User: The target is a DinB superfamily protein from Sphingobacteriaceae.

Target sequence: MKNQYNELIQAFDGITNELLQLLHSLTEGQLNGVLIPGKWTPGQLGLHLYKAYAAIYILKGNTKPANRPIDQKVAKIKGVLLNFDNSYEAPVEVIPTGAPVQKRRLLKGLEERVVAYKEVLLHQDLAVICTDFAIPEYGEFTRLEWLWFDTYHTMRHVKQLKQMLQLAKED

Starting minibinder: PESDDERPDQVLLFIVDRFFDVENLEEALRFFRQLSRLGGGPLDDEDIEKTVRFKERILREDNGDDDFDDDDFAFVARALRRR

Predicted structure:
């Protein structure tokens, strides 16, 4: 258990530090620039991750003892989220063109949620099933599985962000 | 076309891309209709209720008074069950 948690802690810390460094490196204008038509801006991508970190409320919510291997679903979660050939794109009309994302507010919000996640990682029993939400077809996750879910989800979007920023440099 | 496993993969990706971004009734209706189509049929009533109550909780916690209320979430659940 401690070895598995060390890998998770390092992975989560590494990828969230990279996310924050990338977003911090952008000006307000770059954060809100459409770099690839029909895709999120870097700011919208960051805001999406901020909203996905609302899973902190699942992590801190109701739990029950696990009656199965606590990492049972991790391999499937990883395989889906890190499979970049299995893309799903929203139609153009549903991709938001909303208000500009405020860089300072985004970074503060992300940093606060990352701190809250690390508190769970370091101090809560990860071998419990979270009962407040279940992804349809996947069922309930343990705290460990939710934390890997969010780690892989962040990895997926950091890859997208890096690709967007690389294309913008070549212009 | 060879694997029943493709449906759960698409459900997970769809939830990752859409669920946490839902902020109002119109978006919730679109999300749940698309999720039901993607999952190949109607969602369980319990799963709908849990999902709706959880989303209401997140929005209330983030905004205080959210754009959703209990009547909005009940309406979404009824609309999905009627399909």
């Amino acid at each position: 258990m401690k070895n598995q948690y060390n890998e998770l802690i390092q992975a989560f810390d590494g990828i969230t530090n990279e996310l924050l460094q990338l977003l911090h490196s952008l000006t307000e204008g770059q954060l809100n620039g459409v770099l690839i038509p029909g895709k999120w801006t870097p700011g919208q991508l960051g805001l999406h991750l901020y909203k996905a970190y609302a899973a902190i409320y699942i992590l801190k919510g109701n739990t029950k003892p696990a009656n199965r291997p606590i990492d049972q679903k991790v391999a499937k979660i990883k395989g889906v989220l890190l499979n970049f050939d299995n893309s799903y794109e929203a139609p153009v009309e549903v991709i938001p063109t909303g208000a500009p994302v405020q860089k300072r507010r985004l970074l503060k919000g992300l940093e606060e949620r990352v701190v809250a996640y690390k508190e769970v990682l370091l101090h809560q029993d990860l071998a419990v099933i979270c009962t407040d939400f279940a992804i349809p077809e996947y069922g309930e996750f343990t705290r460990l599985e939710w934390l890997w879910f969010d780690t892989y989800h962040t990895m997926r979007h950091v890859k997208q962000l890096k690709q967007m920023l690389q294309l913008a440099k070549e212009d | 076309p060879e694997s029943d496993d493709e449906r759960p993969d698409q459900v997970l990706l769809f939830i990752v891309d859409r669920f946490f971004d839902v902020e109002n009734l119109e978006e919730a209706l679109r999300f749940f209709r698309q999720l039901s189509r993607l999952g190949g049929g109607p969602l369980d009533d319990e799963d709908i209720e849990k999902t709706v109550r959880f989303k209401e909780r997140i929005l209330r916690e983030d905004n205080g008074d959210d754009d959703f209320d209990d009547d909005d979430f009940a309406f979404v659940a009824r609309a999905l069950r009627r399909r």

Advisor: All structures here are computed, and any gain, loss or lack of change in binding is a prediction rather than a measurement.

User: What does Phe20Tyr in the binder's first helix do?

Advisor: It is predicted to leave binding about the same, so the starting design remains the baseline. Either ring rests against the target's Lys51 and Ala52, and the added hydroxyl finds no hydrogen-bond partner.

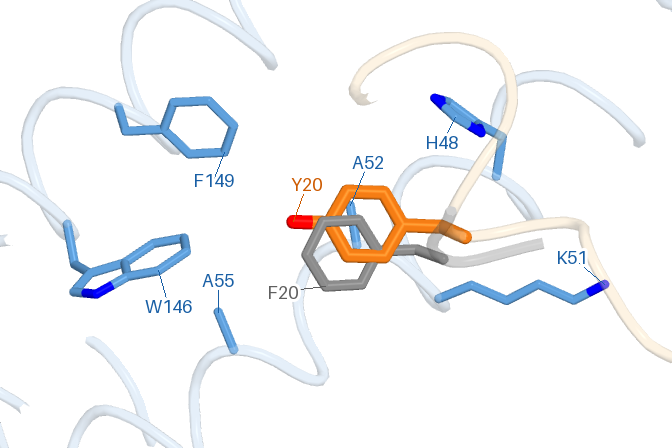
Phe20Tyr near the target's Lys51 and Ala52, with the old side chain gray, the new one orange and target residues blue. Each close-up shows one of several predicted models, with close polar atoms joined by dashes; the discussion ignores those that don't recur across predictions.

User: What about Val11Asn, in the same helix?

Advisor: This swap is predicted to diminish binding and is dropped. Valine sits against the target's Pro136 and Glu137, whereas asparagine only grazes Glu137. A polar amide is probably a poor substitute for a branched hydrocarbon beside the proline ring.

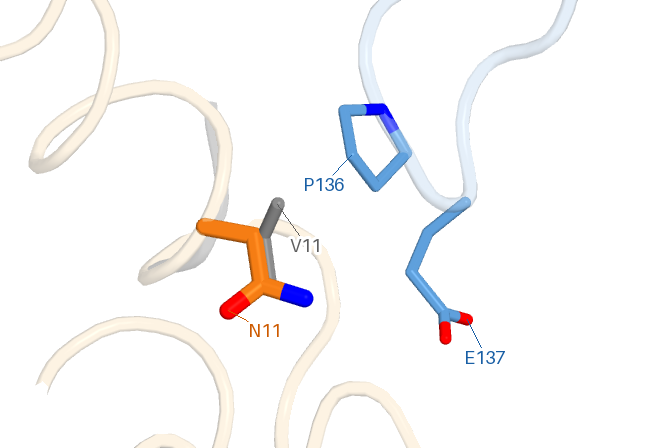
Val11Asn beside the target's Pro136 and Glu137.

User: And Thr51Tyr, in the third helix?

Advisor: Predicted binding hardly changes, and the baseline stands. Tyrosine keeps threonine's contact with the target's Phe133, reaches Pro136 and hydrogen-bonds to the backbone of Ala134. Why these additions bring no benefit is unclear.

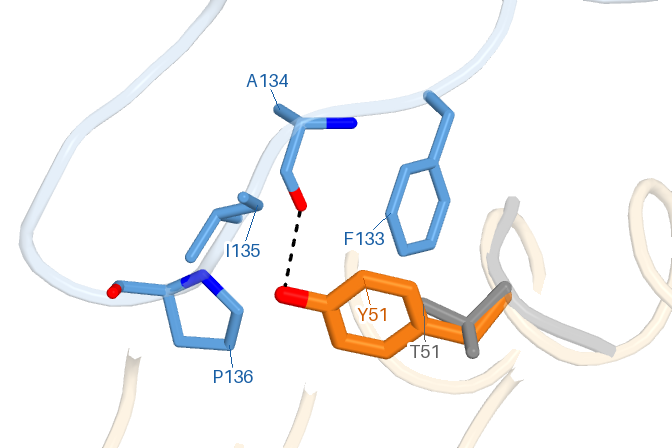
Thr51Tyr with the target's Phe133, Ala134 and Pro136.

User: How does Ile15Phe fare, in the first helix?

Advisor: It is predicted to boost binding and becomes the baseline. Isoleucine touches only the target's Ile135, while phenylalanine also meets Phe133 and Phe149. The binder's Leu12 gains contact with the target's Leu81 too. The larger ring seems to fill this hydrophobic patch more completely.

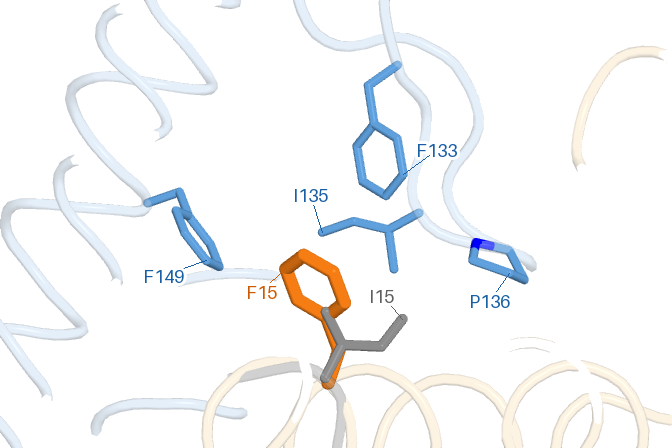
Ile15Phe among the target's Phe133, Ile135 and Phe149.

User: What happens with Leu12Ile and Asp17Gly together?

Advisor: The pair is predicted to diminish binding, so neither is kept. Isoleucine trades the target's Leu81 for Ile135, and position 17 makes only glancing contacts before and after. The binder shifts, losing the hydrogen bond from its Lys50 to the target's Thr131 backbone. Both new residues favor helices less than those they replace, which may matter, but their effects cannot be separated.

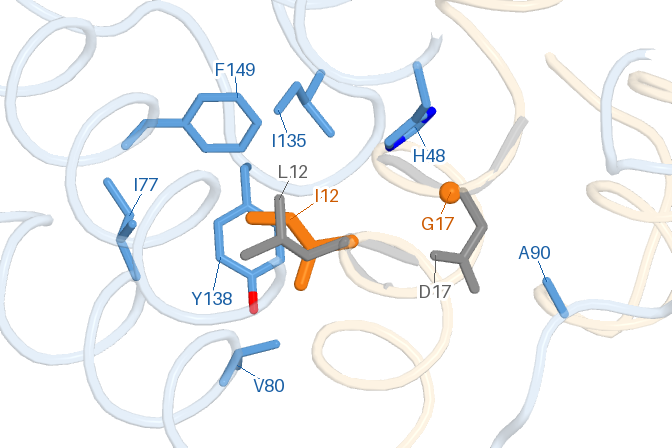
Leu12Ile and Asp17Gly with the target's His48, Val80, Ile135, Tyr138 and Phe149.

User: What does Gly41Arg do, in a binder loop?

Advisor: Binding is predicted to hold roughly level, and the swap is set aside. Glycine has no lasting contact with the target, whereas arginine forms a salt bridge with its Glu137 as the binder repositions. Such a pairing may be worth little when water competes for both charges.

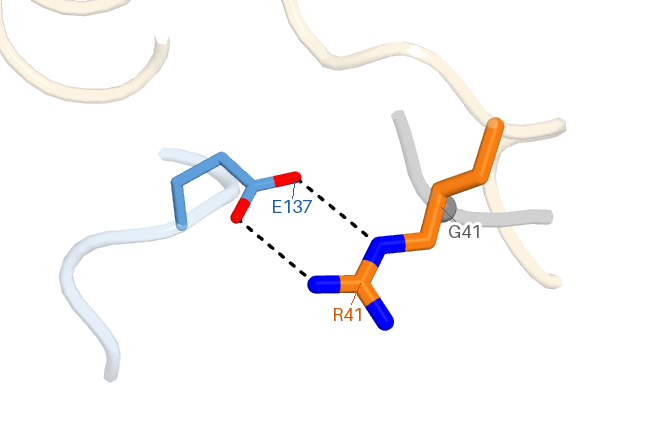
Gly41Arg near the target's Glu137.

User: And Arg18Thr, in the first helix?

Advisor: No real change in binding is predicted, so the baseline keeps arginine. Both residues touch the target's Val94, suggesting that this contact needs neither length nor charge. The binder's Phe31 and Phe32 pick up the target's Val94 and Phe133, respectively, without evident benefit.

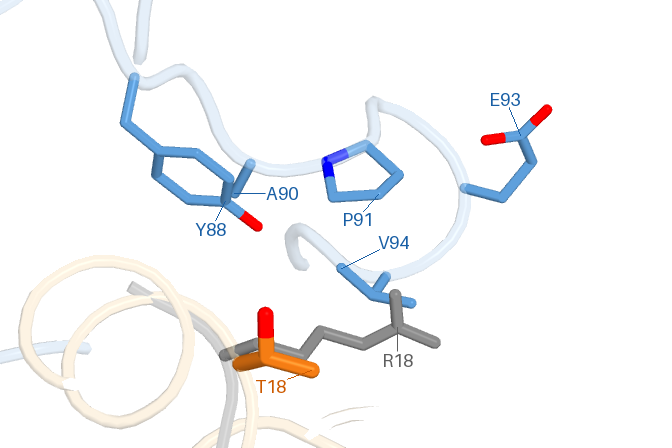
Arg18Thr beside the target's Val94 and Tyr88.

User: What about Leu13His with Glu61Asp?

Advisor: This variant is predicted to diminish binding and is discarded. In the first helix, histidine retains leucine's contacts with the target's Val80 and Tyr88 and hydrogen-bonds to the Val80 backbone, but loses Ser87. In the third, aspartate still touches the target's Tyr57. The binder's Leu12 also parts from the target's Leu81. Poorer hydrophobic packing is plausible, though either swap could be responsible.

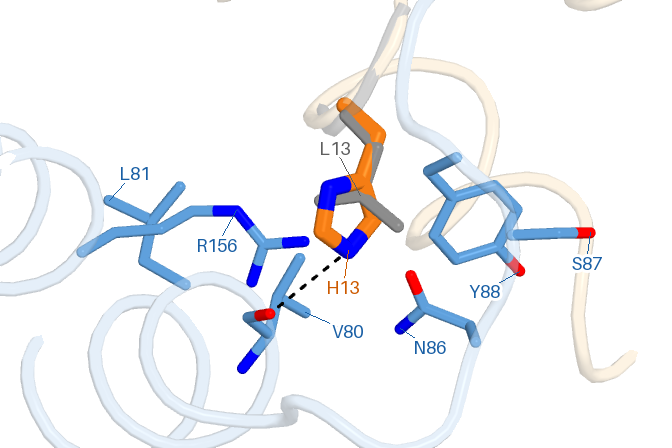
Leu13His near the target's Val80, Ser87 and Tyr88.

User: How do Arg57Lys and Phe75Leu compare with the baseline?

Advisor: They are predicted to preserve binding, and the baseline is unchanged. Arginine, in the third helix, lies against the target's Tyr57, while lysine merely brushes Tyr57 and Asp132. Position 75, in the fourth helix, stays clear of the target. The binder shifts and its Leu12 loses the target's Leu81 and Phe149, so the contacts do not account for the even result.

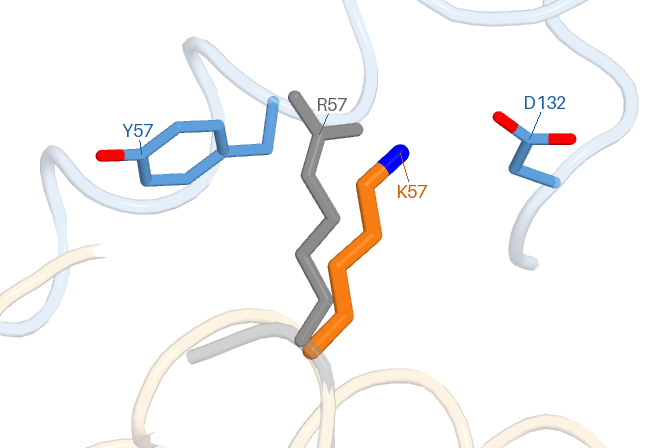
Arg57Lys beside the target's Tyr57 and Asp132.

User: What if Leu12Met is combined with Gly41Arg?

Advisor: Together they are predicted to boost binding, and both enter the baseline. Methionine keeps leucine's contacts with the target's Val80, Leu81, Tyr138 and Phe149 and adds Ile135. The binder settles differently, bringing its Phe32 against the target's Phe133, while Arg41 only skims Glu137. Since Gly41Arg alone is neutral, methionine is the likelier contributor. Its flexible chain may let it reach Ile135 without giving up Leu81, which the isoleucine variant does not manage.

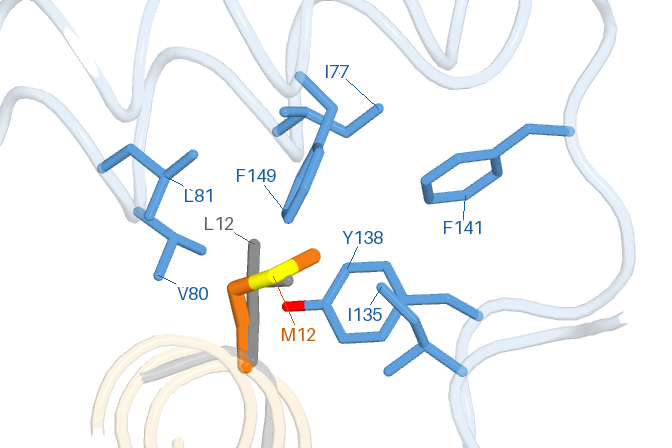
Leu12Met among the target's Val80, Leu81, Ile135, Tyr138 and Phe149.

User: What does Asp21Glu do, in the first helix?

Advisor: Predicted binding stays about where it is, and aspartate is retained. Glutamate keeps the hydrogen bond to the target's His48 and adds a salt bridge with Lys51, but fits less closely against the histidine. The binder also moves, drawing its Phe19 and Phe32 off the target's Phe133. Gains and losses may cancel.

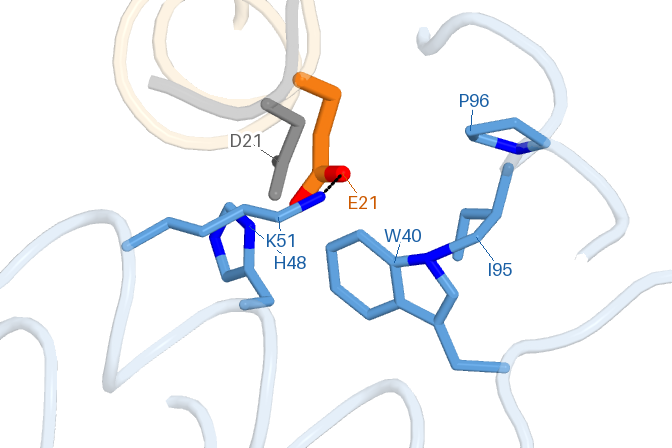
Asp21Glu with the target's His48 and Lys51.

User: And Leu13Glu with Lys50Phe?

Advisor: The pair is predicted to diminish binding sharply and is dropped. Glutamate leaves the target's Val80, Asn86 and Tyr88 for a salt bridge with Arg156. In the third helix, phenylalanine meets the target's Phe133 and Ala134 but cannot make lysine's hydrogen bond to the Thr131 backbone or salt bridge with Glu140. As the binder shifts, its Met12 loses the target's Leu81 and Phe149, and its Val16 loses a backbone hydrogen bond to His48. Either swap could be unsettling the interface.

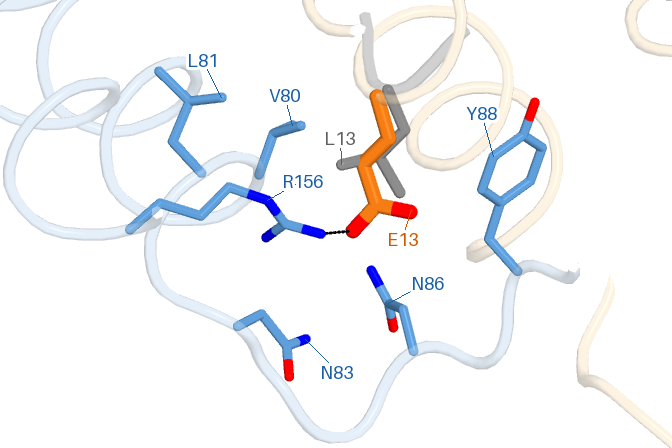
Leu13Glu near the target's Val80, Tyr88 and Arg156.

User: What about Glu61Ser?

Advisor: It is predicted to diminish binding, so glutamate stays. Glutamate lies against the target's Tyr57, and serine appears too short to reach it. The binder's Met12 and Phe32 also lose the target's Leu81 and Phe133, respectively. A new salt bridge from the binder's Arg57 to the target's Asp132 evidently does not compensate.

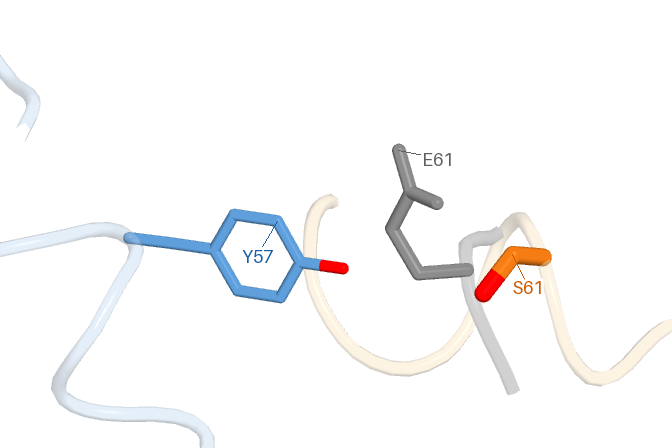
Glu61Ser beside the target's Tyr57.

User: How do Pro8Ala and Phe54Leu fare?

Advisor: This variant is predicted to boost binding and takes over as the baseline. Early in the first helix, alanine keeps proline's contact and backbone hydrogen bond with the target's Tyr138. In the third, leucine holds on to the target's Ile58 and Phe133 but releases Ala54, while the binder's Phe20 gains the target's Ala55. A smaller residue at 54 may let its neighbors settle closer, but neither swap is tested alone.

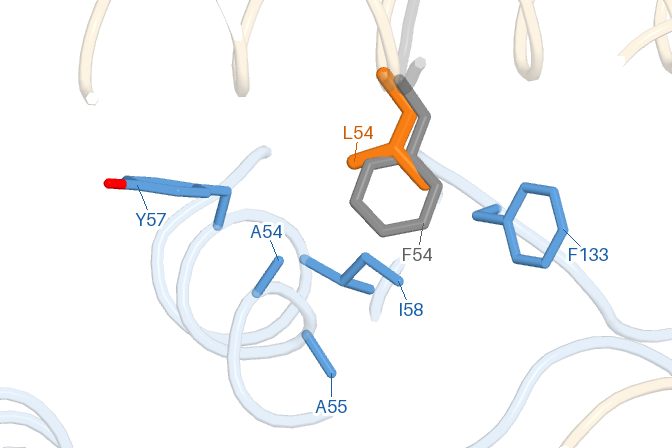
Phe54Leu with the target's Ala54, Ala55, Ile58 and Phe133.

User: What happens with Asp17Glu and Lys50Gln?

Advisor: They are predicted to diminish binding greatly, and neither is adopted. Position 17 leaves the target's Tyr88 for a salt bridge with Arg156 and a hydrogen bond to His157. Glutamine touches the target's Phe133 and bonds to the Ala134 backbone, abandoning lysine's links to Thr131, Asp132 and Glu140. The binder moves, and its Asp5 and Met12 lose the target's Lys76 and Leu81, respectively. Both variants lacking Lys50 fare badly, hinting that it anchors the binder, although each carries another swap.

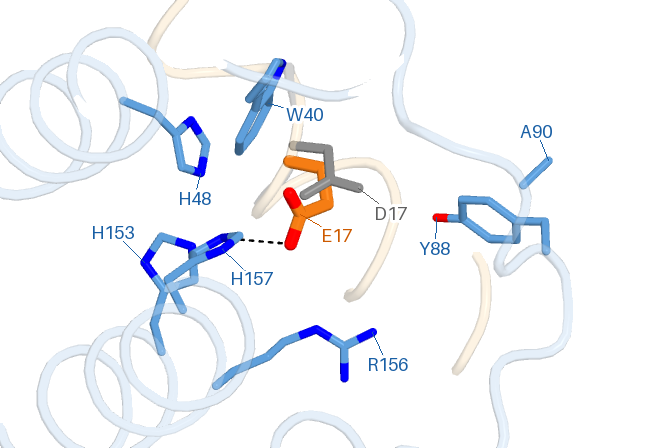
Asp17Glu near the target's Tyr88, Arg156 and His157.

User: And Gln10Arg with Asp17Glu?

Advisor: The combination is predicted to boost binding and becomes the baseline. In the first helix, Gln10 has no persistent partner, and arginine just brushes the target's Tyr88. Glu17 now rests against the target's Val92 instead of Tyr88. These modest changes do not explain the gain or show which swap supplies it. Glu17 can clearly be accommodated, however, which adds to the suspicion that Lys50Gln causes the previous loss.

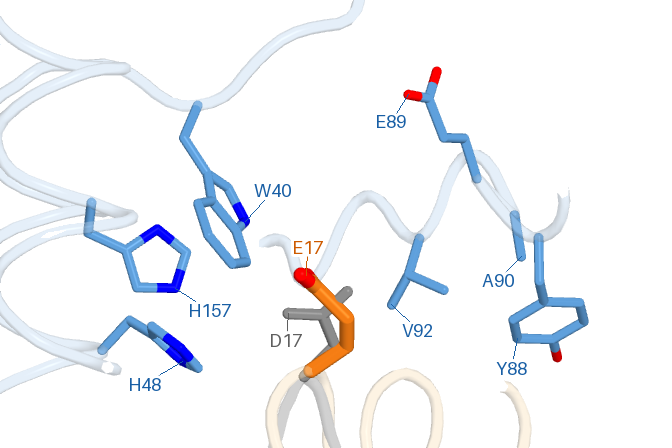
Asp17Glu with the target's Tyr88 and Val92.

User: What about Asp21Glu with Arg30Ala?

Advisor: This variant is predicted to diminish binding substantially, so the baseline stands. Glutamate again keeps the hydrogen bond to the target's His48 and reaches Lys51. Position 30, in the second helix, does not engage the target as either residue. Elsewhere, the binder's Asp5 loses its salt bridge with the target's Lys76, and its Met12 and Phe32 lose Leu81 and Phe133. Asp21Glu alone is neutral on an earlier baseline, so the cause could be Arg30Ala, the pairing or the changed background.

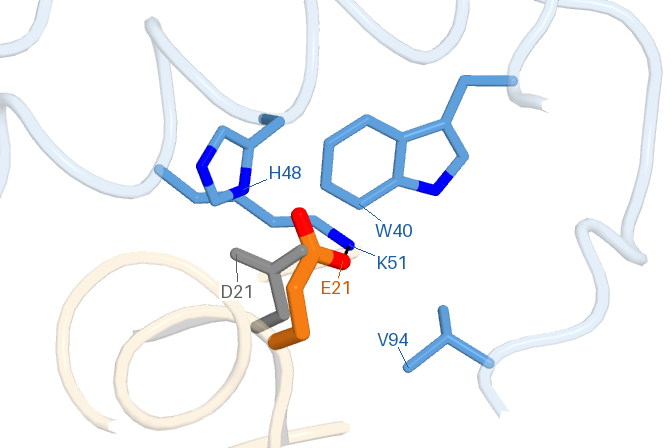
Asp21Glu near the target's Trp40, His48 and Lys51.

User: And Arg18Thr with Asp21Glu?

Advisor: They are predicted to diminish binding steeply, and both are dropped. Threonine sits against the target's Val94, which arginine only grazes here. Glutamate preserves aspartate's contacts with the target's His48 and adds the Lys51 salt bridge. Nothing in these contacts explains the loss. Each swap is neutral alone on an earlier baseline, so tolerance may not survive combination or nearby changes such as Asp17Glu.

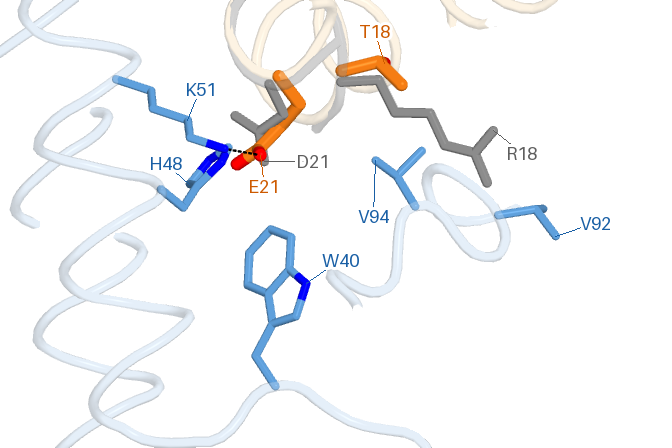
Arg18Thr and Asp21Glu with the target's His48, Lys51 and Val94.

User: Which design is best overall?

Advisor: It is the baseline carrying Pro8Ala, Gln10Arg, Leu12Met, Ile15Phe, Asp17Glu, Gly41Arg and Phe54Leu. It is predicted to bind far better than the starting design, and its interface is modelled with confidence.

Final sequence: PESDDERADRVMLFFVERFFDVENLEEALRFFRQLSRLGGRPLDDEDIEKTVRLKERILREDNGDDDFDDDDFAFVARALRRR

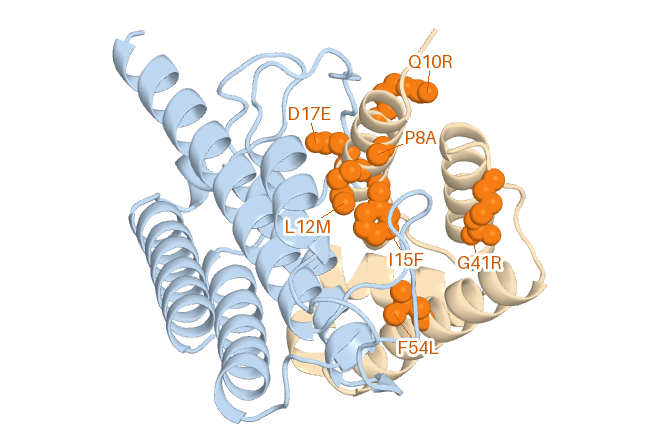
The final complex, with the target pale blue, the binder pale orange and side chains that differ from the start as orange spheres.

User: What does this target want from a binder?

Advisor: The predictions favor a first helix with a well-fitted hydrophobic face. Flexible Met12 spans the target's Val80, Leu81, Ile135, Tyr138 and Phe149, and aromatic Phe15 meets Phe133, Ile135 and Phe149. Nonpolar Val11, Leu13 and Val16 flank them, and position 20 accepts either phenylalanine or tyrosine.

In the binder's third helix, they favor positively charged Lys50 by the target's Thr131 and Glu140, Leu54 against Ile58 and Phe133, and a residue as long as Glu61 beside Tyr57. In the first, short, acidic Asp21 is the safer partner for the target's His48. Glu17 and Leu54 belong to the best design, but each arrives with another swap.

The predictions disfavor asparagine at 11 and serine at 61. With less certainty, because the swaps come in pairs, they also disfavor polar residues at 13, replacing Lys50, and Glu21 on the final background. An added salt bridge or hydrogen bond does not by itself signal better predicted binding, especially when hydrophobic contacts are lost along the way.